A tyrosine borne on a helix marks the site studied here on the PTS system fructose-like EIIA component of Escherichia coli. Nanobody variants were ranked against this target, each compared with the best so far, termed the working design. All structures and outcomes were computed, and none was tested experimentally.

Target sequence: MAALTASCIDLNIQGNGAYSVLKQLATIALQNGFITDSHQFLQTLLLREKMHSTGFGSGVAVPHGKSACVKQPFVLFARKAQAIDWKASDGEDVNCWICLGVPQSGEEDQVKIIGTLCRKIIHKEFIHQLQQGDTDQVLALLNQTLSS

Starting nanobody, numbered sequentially rather than by an antibody scheme: EVQLVESGGGLVQPGGSLTLSCAASGSISSIDILAWYRQAPGKKRELVAGITNGGLTLYMDSVKGRFTISRDNAKNSVYLQMNSLRAEDTAVYYCTATEDRSERPDDVDYWGQGTLVTVSS

The two are predicted to dock like this:
């Protein structure tokens, strides 16, 4: 998986609900050249959310999906000023999204990356940096986390 | 607006098979997600299987290898083939459709009336 660049980070996304947030994540993925079809990727993210919410806690959700339209494994980050209901496991509204896409063959990468993120989300320092960091700070944090 | 009508439910022996069908009142070719949910007595409603417009499928772990979801856009229908049925599969099964209206990640835009599947000796 290639390192994240500043274009993978959007600290001020808009929208009032799950569909609009996931659509913006798919748009960012398309603009970065990670996917060939933003609508198909959006559907993948929505379908995955229906199994169990990816709101894993502390204001963070991890939308993810495996799709043939994904060229290579990628991670994006988005933050929103106003948190919204994501049916998170801890009951908290979500304002940070770490979005993961993998190719159809990328199940192993998906499991590894999700596991790594779940272990980090329990740490207050990690959450604080996602919530408060600027683009460079968030970018460095995520690249360090995902390179290990 | 889409109306969804399920059929094919009934009483079946353990190890048996059923095919659930869902007929839509209009074209399903533009519907993002078609899915089957089920609700057993005293349990929360749960996603059994889903299929995207592009043909991507997702199944709950307990039904993988036994159930198959499919969609036929020409017939405006979605199907759930259920094989190797077990007593724990007893539930009301709902056909559902999701378009671009979700406020929350688990929102569903349209629900069918449900069809009862009973797996009993």
């Amino acid at each position: 998986m290639a390192a994240l660049t500043a274009s993978c980070i959007d600290l001020n996304i808009q929208g009032n609900g799950a569909y609009s947030v996931l659509k913006q994540l798919a748009t960012i993925a398309l603009q970065n050249g990670f996917i060939t079809d933003s609508h198909q990727f959006l559907q993948t993210l929505l379908l995955r959310e229906k199994m169990h919410s990816t709101g894993f806690g502390s204001g963070v959700a991890v939308p993810h999906g495996k799709s043939a339209c994904v060229k290579q494994p990628f991670v994006l980050f988005a933050r929103k000023a106003q948190a919204i209901d994501w049916k998170a496991s801890d009951g908290e509204d979500v304002n940070c999204w770490i979005c993961l896409g993998v190719p159809q063959s990328g199940e192993e990468d998906q499991v590894k990356i999700i596991g790594t993120l779940c272990r980090k989300i329990i740490h207050k320092e990690f959450i604080h940096q996602l919530q408060q960091g600027d683009t460079d700070q968030v970018l460095a944090l995520l690249n360090q986390t995902l390179s290990s | 607006e889409v109306q969804l009508v399920e059929s094919g439910g009934g009483l079946v022996q353990p190890g048996g098979s059923l095919t659930l069908s869902c007929a839509a009142s209009g074209s399903i070719s533009s519907i993002d997600i078609l899915a089957w949910y089920r609700q057993a007595p005293g349990k929360k409603r749960e996603l059994v299987a889903g299929i995207t417009n592009g043909g991507l499928t997702l199944y709950m772990d307990s039904v993988k290898g036994r159930f198959t979801i499919s969609r036929d856009n020409a017939k405006n229908s979605v199907y759930l083939q259920m094989n190797s049925l077990r007593a724990e599969d007893t539930a009301v099964y709902y056909c559902t459709a999701t378009e671009d209206r979700s406020e929350r990640p688990d929102d569903v835009d349209y629900w069918g009336q449900g069809t009862l599947v009973t797996v009993s000796s």

Round 1 made the change Asp100Tyr in CDR3, where the aspartate rested against target Tyr19. The predicted hold on the target became far looser. The tyrosine reached target Tyr19, Gln43 and Leu46, while binder Asp32 lost its hydrogen bond to target His39. The ring or its hydroxyl may have been accommodated at the expense of neighboring contacts.

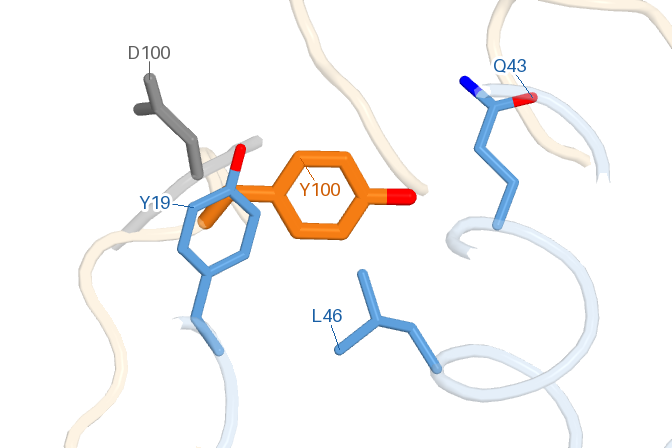
Asp100Tyr beside target Tyr19, Gln43 and Leu46, with the old side chain gray, the new one orange and target residues blue. These views use one predicted model apiece and draw its polar contacts as dashes; the text goes by what most predictions agree on, which may be fewer bonds.

Round 2 tested Arg104Lys, at a CDR3 arginine touching target Asp85 and the like-charged Lys87. For binding, the change was predicted to be neutral, and it was not kept. Lysine formed a salt bridge with Asp85 but remained near Lys87, so any repulsion probably persisted.

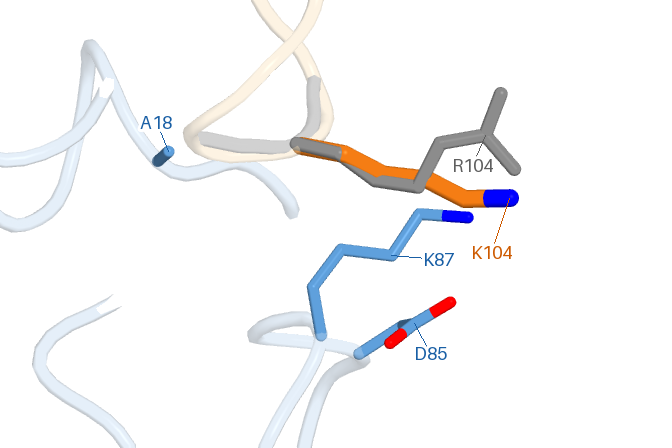
Arg104Lys with target Ala18, Asp85 and Lys87.

Round 3 introduced Ser102Ile in CDR3, where the serine shared a backbone hydrogen bond with target Tyr19. The modelled variant looked like an improvement and became the working design. Isoleucine lay against target Tyr19 and Leu46, suggesting that covering this nonpolar patch outweighed the lost bond.

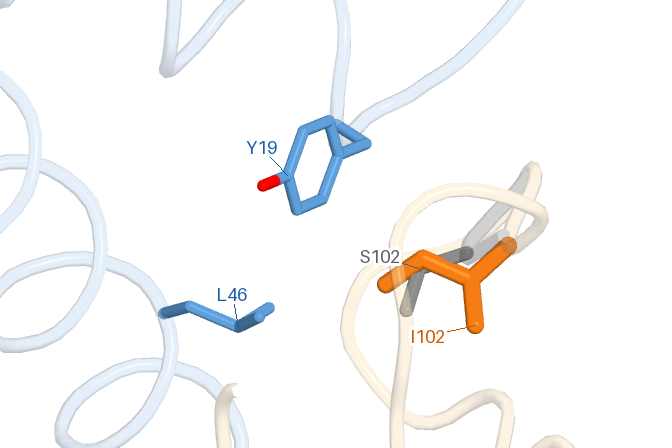
Ser102Ile with target Tyr19 and Leu46.

Round 4 applied Leu56Glu to a CDR2 leucine that contacted target Thr44. Computed affinity improved over the working design, and the change was retained. Glutamate hydrogen-bonded to target Gln40, Thr44 and Ser67, a polar cluster that apparently suited a carboxylate better than a hydrocarbon.

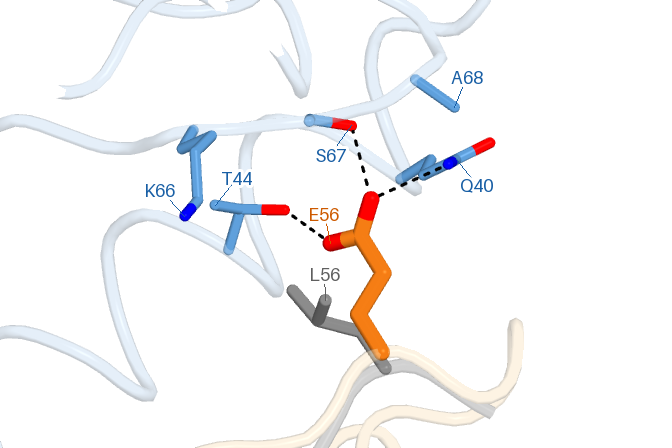
Leu56Glu with target Gln40, Thr44, Lys66, Ser67 and Ala68.

Round 5 combined Thr52Ile and Asn53Ser in CDR2. The threonine touched target Gln43 and Leu47, and the asparagine's backbone bonded to Gln43. The pair was predicted to make the nanobody bind better and was carried forward. Isoleucine kept the same partners, serine added a side-chain hydrogen bond to Gln43, and binder Glu56 exchanged its bond to target Thr44 for bonds to Gln104 and the Ala68 backbone. Better nonpolar packing or the added bonds could explain the gain.

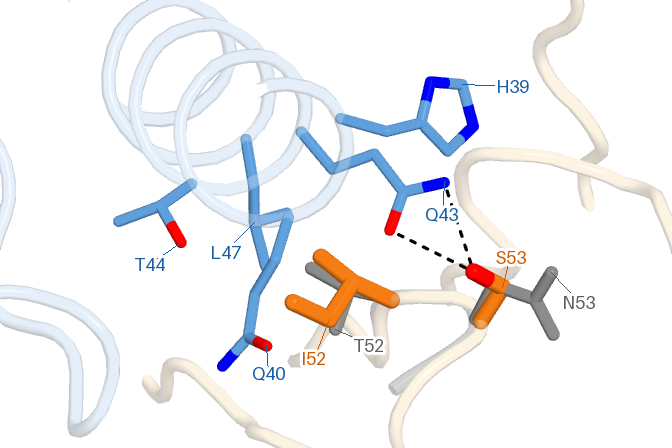
Thr52Ile and Asn53Ser with target His39, Gln40, Gln43, Thr44 and Leu47.

Round 6 paired Ile52Thr with Arg104Lys, at residues lying against target Gln43 and Leu47, and against Asp85, respectively. The predicted binding outlook was negative, and both were dropped. The pose shifted, threonine lost target Leu47, and lysine only grazed target Tyr19. The earlier neutrality of Arg104Lys pointed toward position 52, although the background differed.

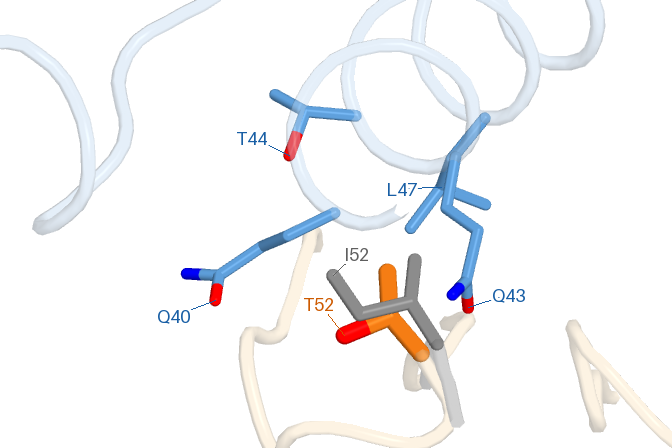
Ile52Thr with target Gln40, Gln43, Thr44 and Leu47.

Round 7 examined Leu58Ile in CDR2, where leucine covered target Leu47 and Met51. The modelled hold was looser, so leucine stayed. Isoleucine retained both partners and also reached target Arg48, so the contacts did not explain the decline. Branching nearer the backbone may have fitted less well.

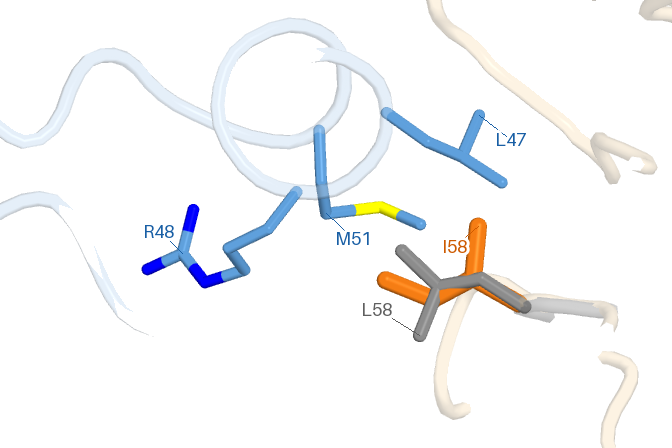
Leu58Ile with target Leu47, Arg48 and Met51.

Round 8 tested Glu56Ile, replacing the glutamate bonded to target Gln40, Ser67, Gln104 and the Ala68 backbone. The change was predicted to be detrimental to binding and was set aside. Isoleucine touched Gln40 and Ser67 without hydrogen bonds, which, like the earlier leucine result, suggested a preference for a polar side chain.

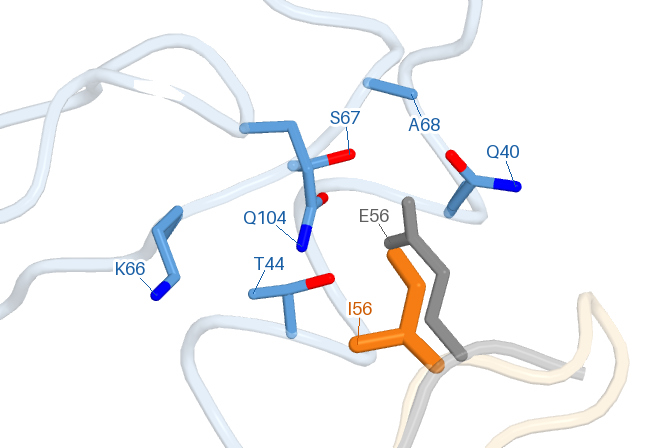
Glu56Ile with target Gln40, Thr44, Lys66, Ser67, Ala68 and Gln104.

Round 9 joined Asp100Phe and Pro105Asp in CDR3. The original aspartate contacted target Tyr19, and the proline met target Ala18, Glu49 and Trp86. As modelled, the pair looked like a slight improvement and was adopted. Phenylalanine settled among target Tyr19, His39, Leu42, Gln43 and Leu46. The new Asp105 hydrogen-bonded to target Ser20 and formed a salt bridge with Lys23, while binder Asp109 gained one with target Lys50. Burial of the ring may have helped, but neither change was isolated. The contrast with Asp100Tyr could reflect the absent hydroxyl, the accompanying change or the intervening ones.

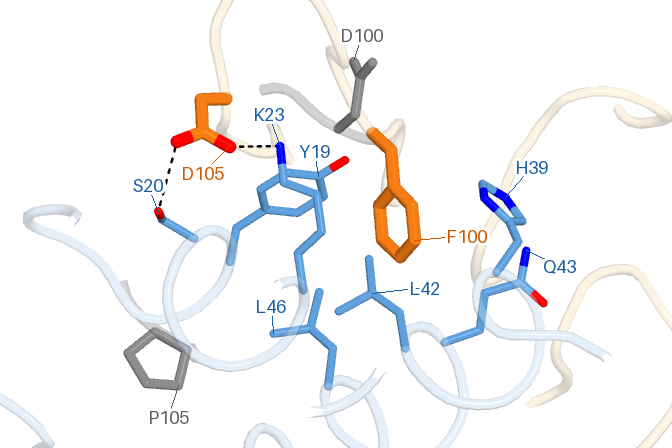
Asp100Phe and Pro105Asp with target Tyr19, Ser20, Lys23, His39, Leu42, Gln43 and Leu46, the old binder overlaid on the new pose.

Round 10 combined Ile52Thr, beside target Gln43 and Leu47, with Asp105Asn, beside target Tyr19, Ser20 and Lys23. In silico, affinity was on par with the working design, which was left unchanged. Threonine lost Leu47, and asparagine lost the hydrogen bond and salt bridge. These interactions were perhaps dispensable, or offset by new contacts of binder Ile33 and Glu56.

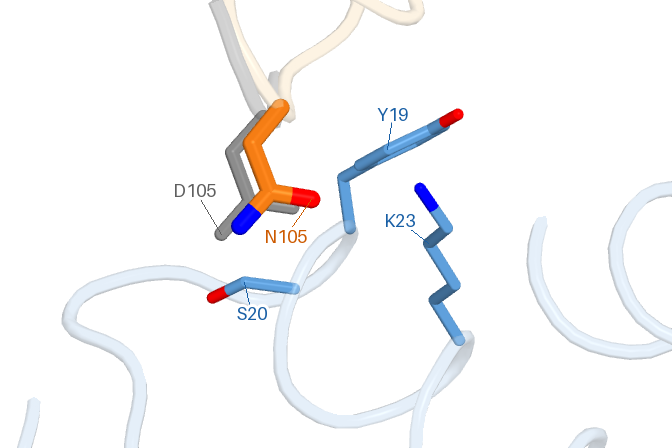
Asp105Asn with target Tyr19, Ser20 and Lys23.

Round 11 introduced Ile33Trp in CDR1 and Asp106Phe in CDR3. The isoleucine sat against target Leu46 and Leu47, whereas the aspartate scarcely reached Tyr19. The variant was predicted to bind far worse and was discarded. It could not be placed reliably on the target, leaving no contacts to interpret. Crowding by tryptophan was plausible, though phenylalanine may have contributed.

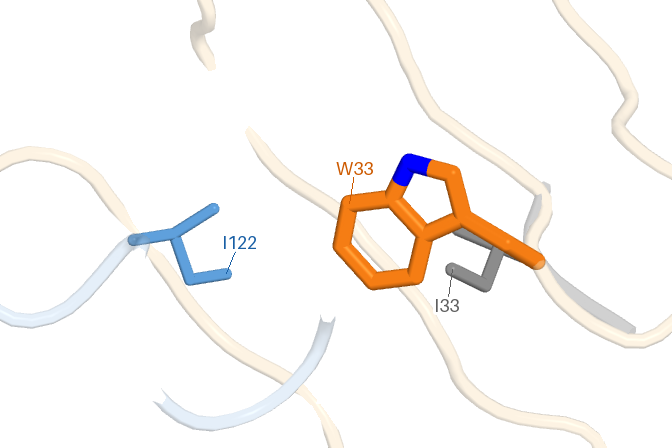
Ile33Trp with target Ile122, the old binder overlaid on the new pose.

Round 12 coupled Ile52Thr with Asp105Gly, again replacing the residues that met target Gln43 and Leu47, and Tyr19, Ser20 and Lys23. The computed outlook was slightly negative, and neither was kept. Threonine traded Leu47 for a hydrogen bond to target Gln40, and glycine merely brushed Tyr19 and Ser20. Comparison with round 10 suggested a modest benefit from having a side chain at position 105.

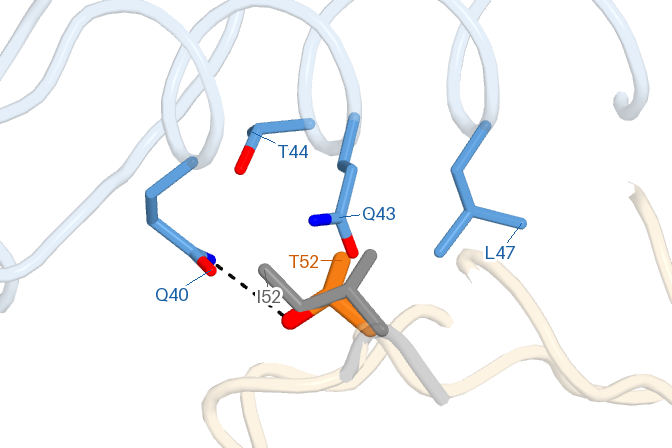
Ile52Thr with target Gln40, Gln43, Thr44 and Leu47.

Round 13 tested Ser53Asn with Asp109Trp. The serine hydrogen-bonded to target Gln43, and the CDR3 aspartate paired with target Lys50. The predicted hold was neither tighter nor looser, and the working design stood. Asparagine made only marginal contact with Gln43, while tryptophan leaned on Lys50, possibly compensating for the lost polar interactions.

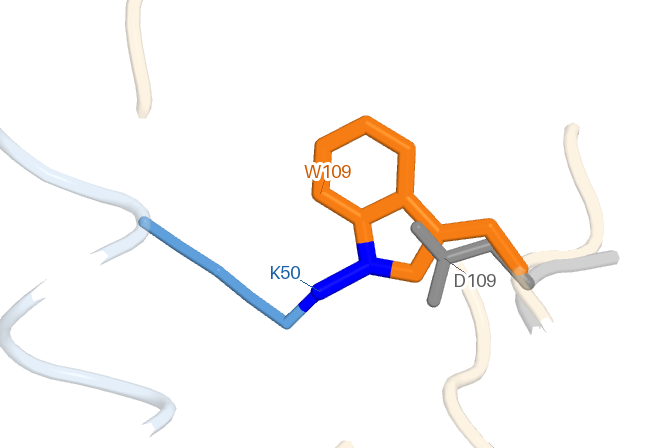
Asp109Trp with target Lys50.

Round 14 made Glu56Gln, at the residue bonded to target Gln40, Ser67, Ala68 and Gln104, and Asp106Glu, at the fringe of target Tyr19. The pair was computed to be neutral for binding and was not adopted. Glutamine bonded to target Ser67 and the Lys66 backbone, and binder Glu106 remained peripheral. Hydrogen bonding therefore seemed more important than charge at position 56.

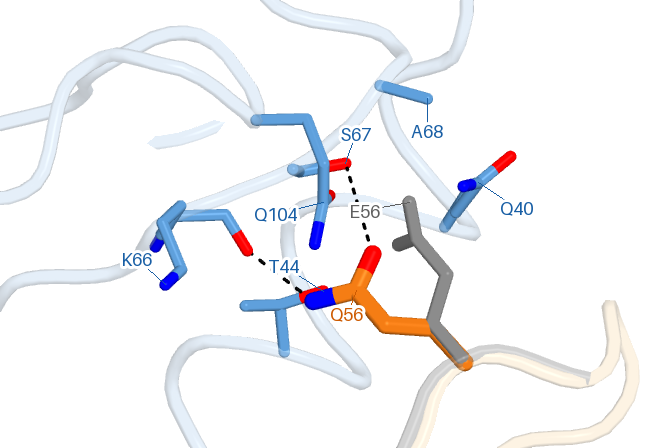
Glu56Gln with target Gln40, Thr44, Lys66, Ser67, Ala68 and Gln104.

The best design overall was that of round 9, carrying Thr52Ile, Asn53Ser, Leu56Glu, Asp100Phe, Ser102Ile and Pro105Asp. It ranked far above the start, and its interface was predicted with confidence.

Final sequence: EVQLVESGGGLVQPGGSLTLSCAASGSISSIDILAWYRQAPGKKRELVAGIISGGETLYMDSVKGRFTISRDNAKNSVYLQMNSLRAEDTAVYYCTATEFRIERDDDVDYWGQGTLVTVSS

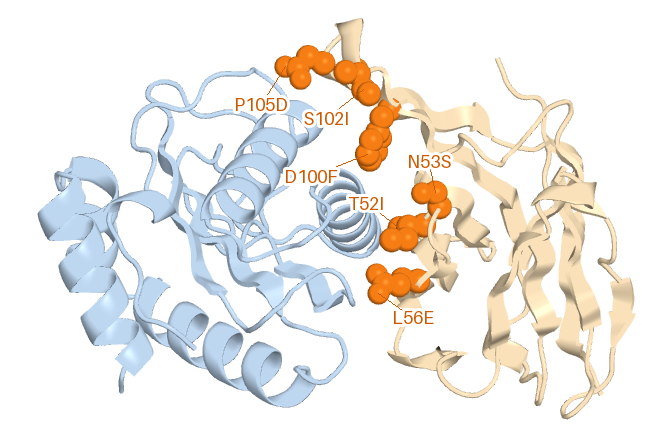
The final complex, with the target pale blue, the binder pale orange and side chains differing from the start as orange spheres.

Overall, the predictions favored nonpolar cover for target Leu46, Leu47 and Met51, supplied by binder Ile33, Ile52 and Leu58 and by framework Leu47 and Met60. They favored a hydrogen-bonding glutamate or glutamine at position 56, facing target Ser67, while binder Asp32 and Ser53 bonded to target Gln43, and binder Thr98 and Asp109 engaged target Lys50. Near target Tyr19, they favored isoleucine at 102, although it no longer made contact in the final model, and slightly favored phenylalanine at 100 together with aspartate at 105. Individual salt bridges appeared replaceable. The predictions argued against aliphatic residues at 56, isoleucine at 58, tyrosine at 100 in the starting background and bulky aromatics at 33 and 106 together, and less firmly against threonine at 52 and glycine at 105.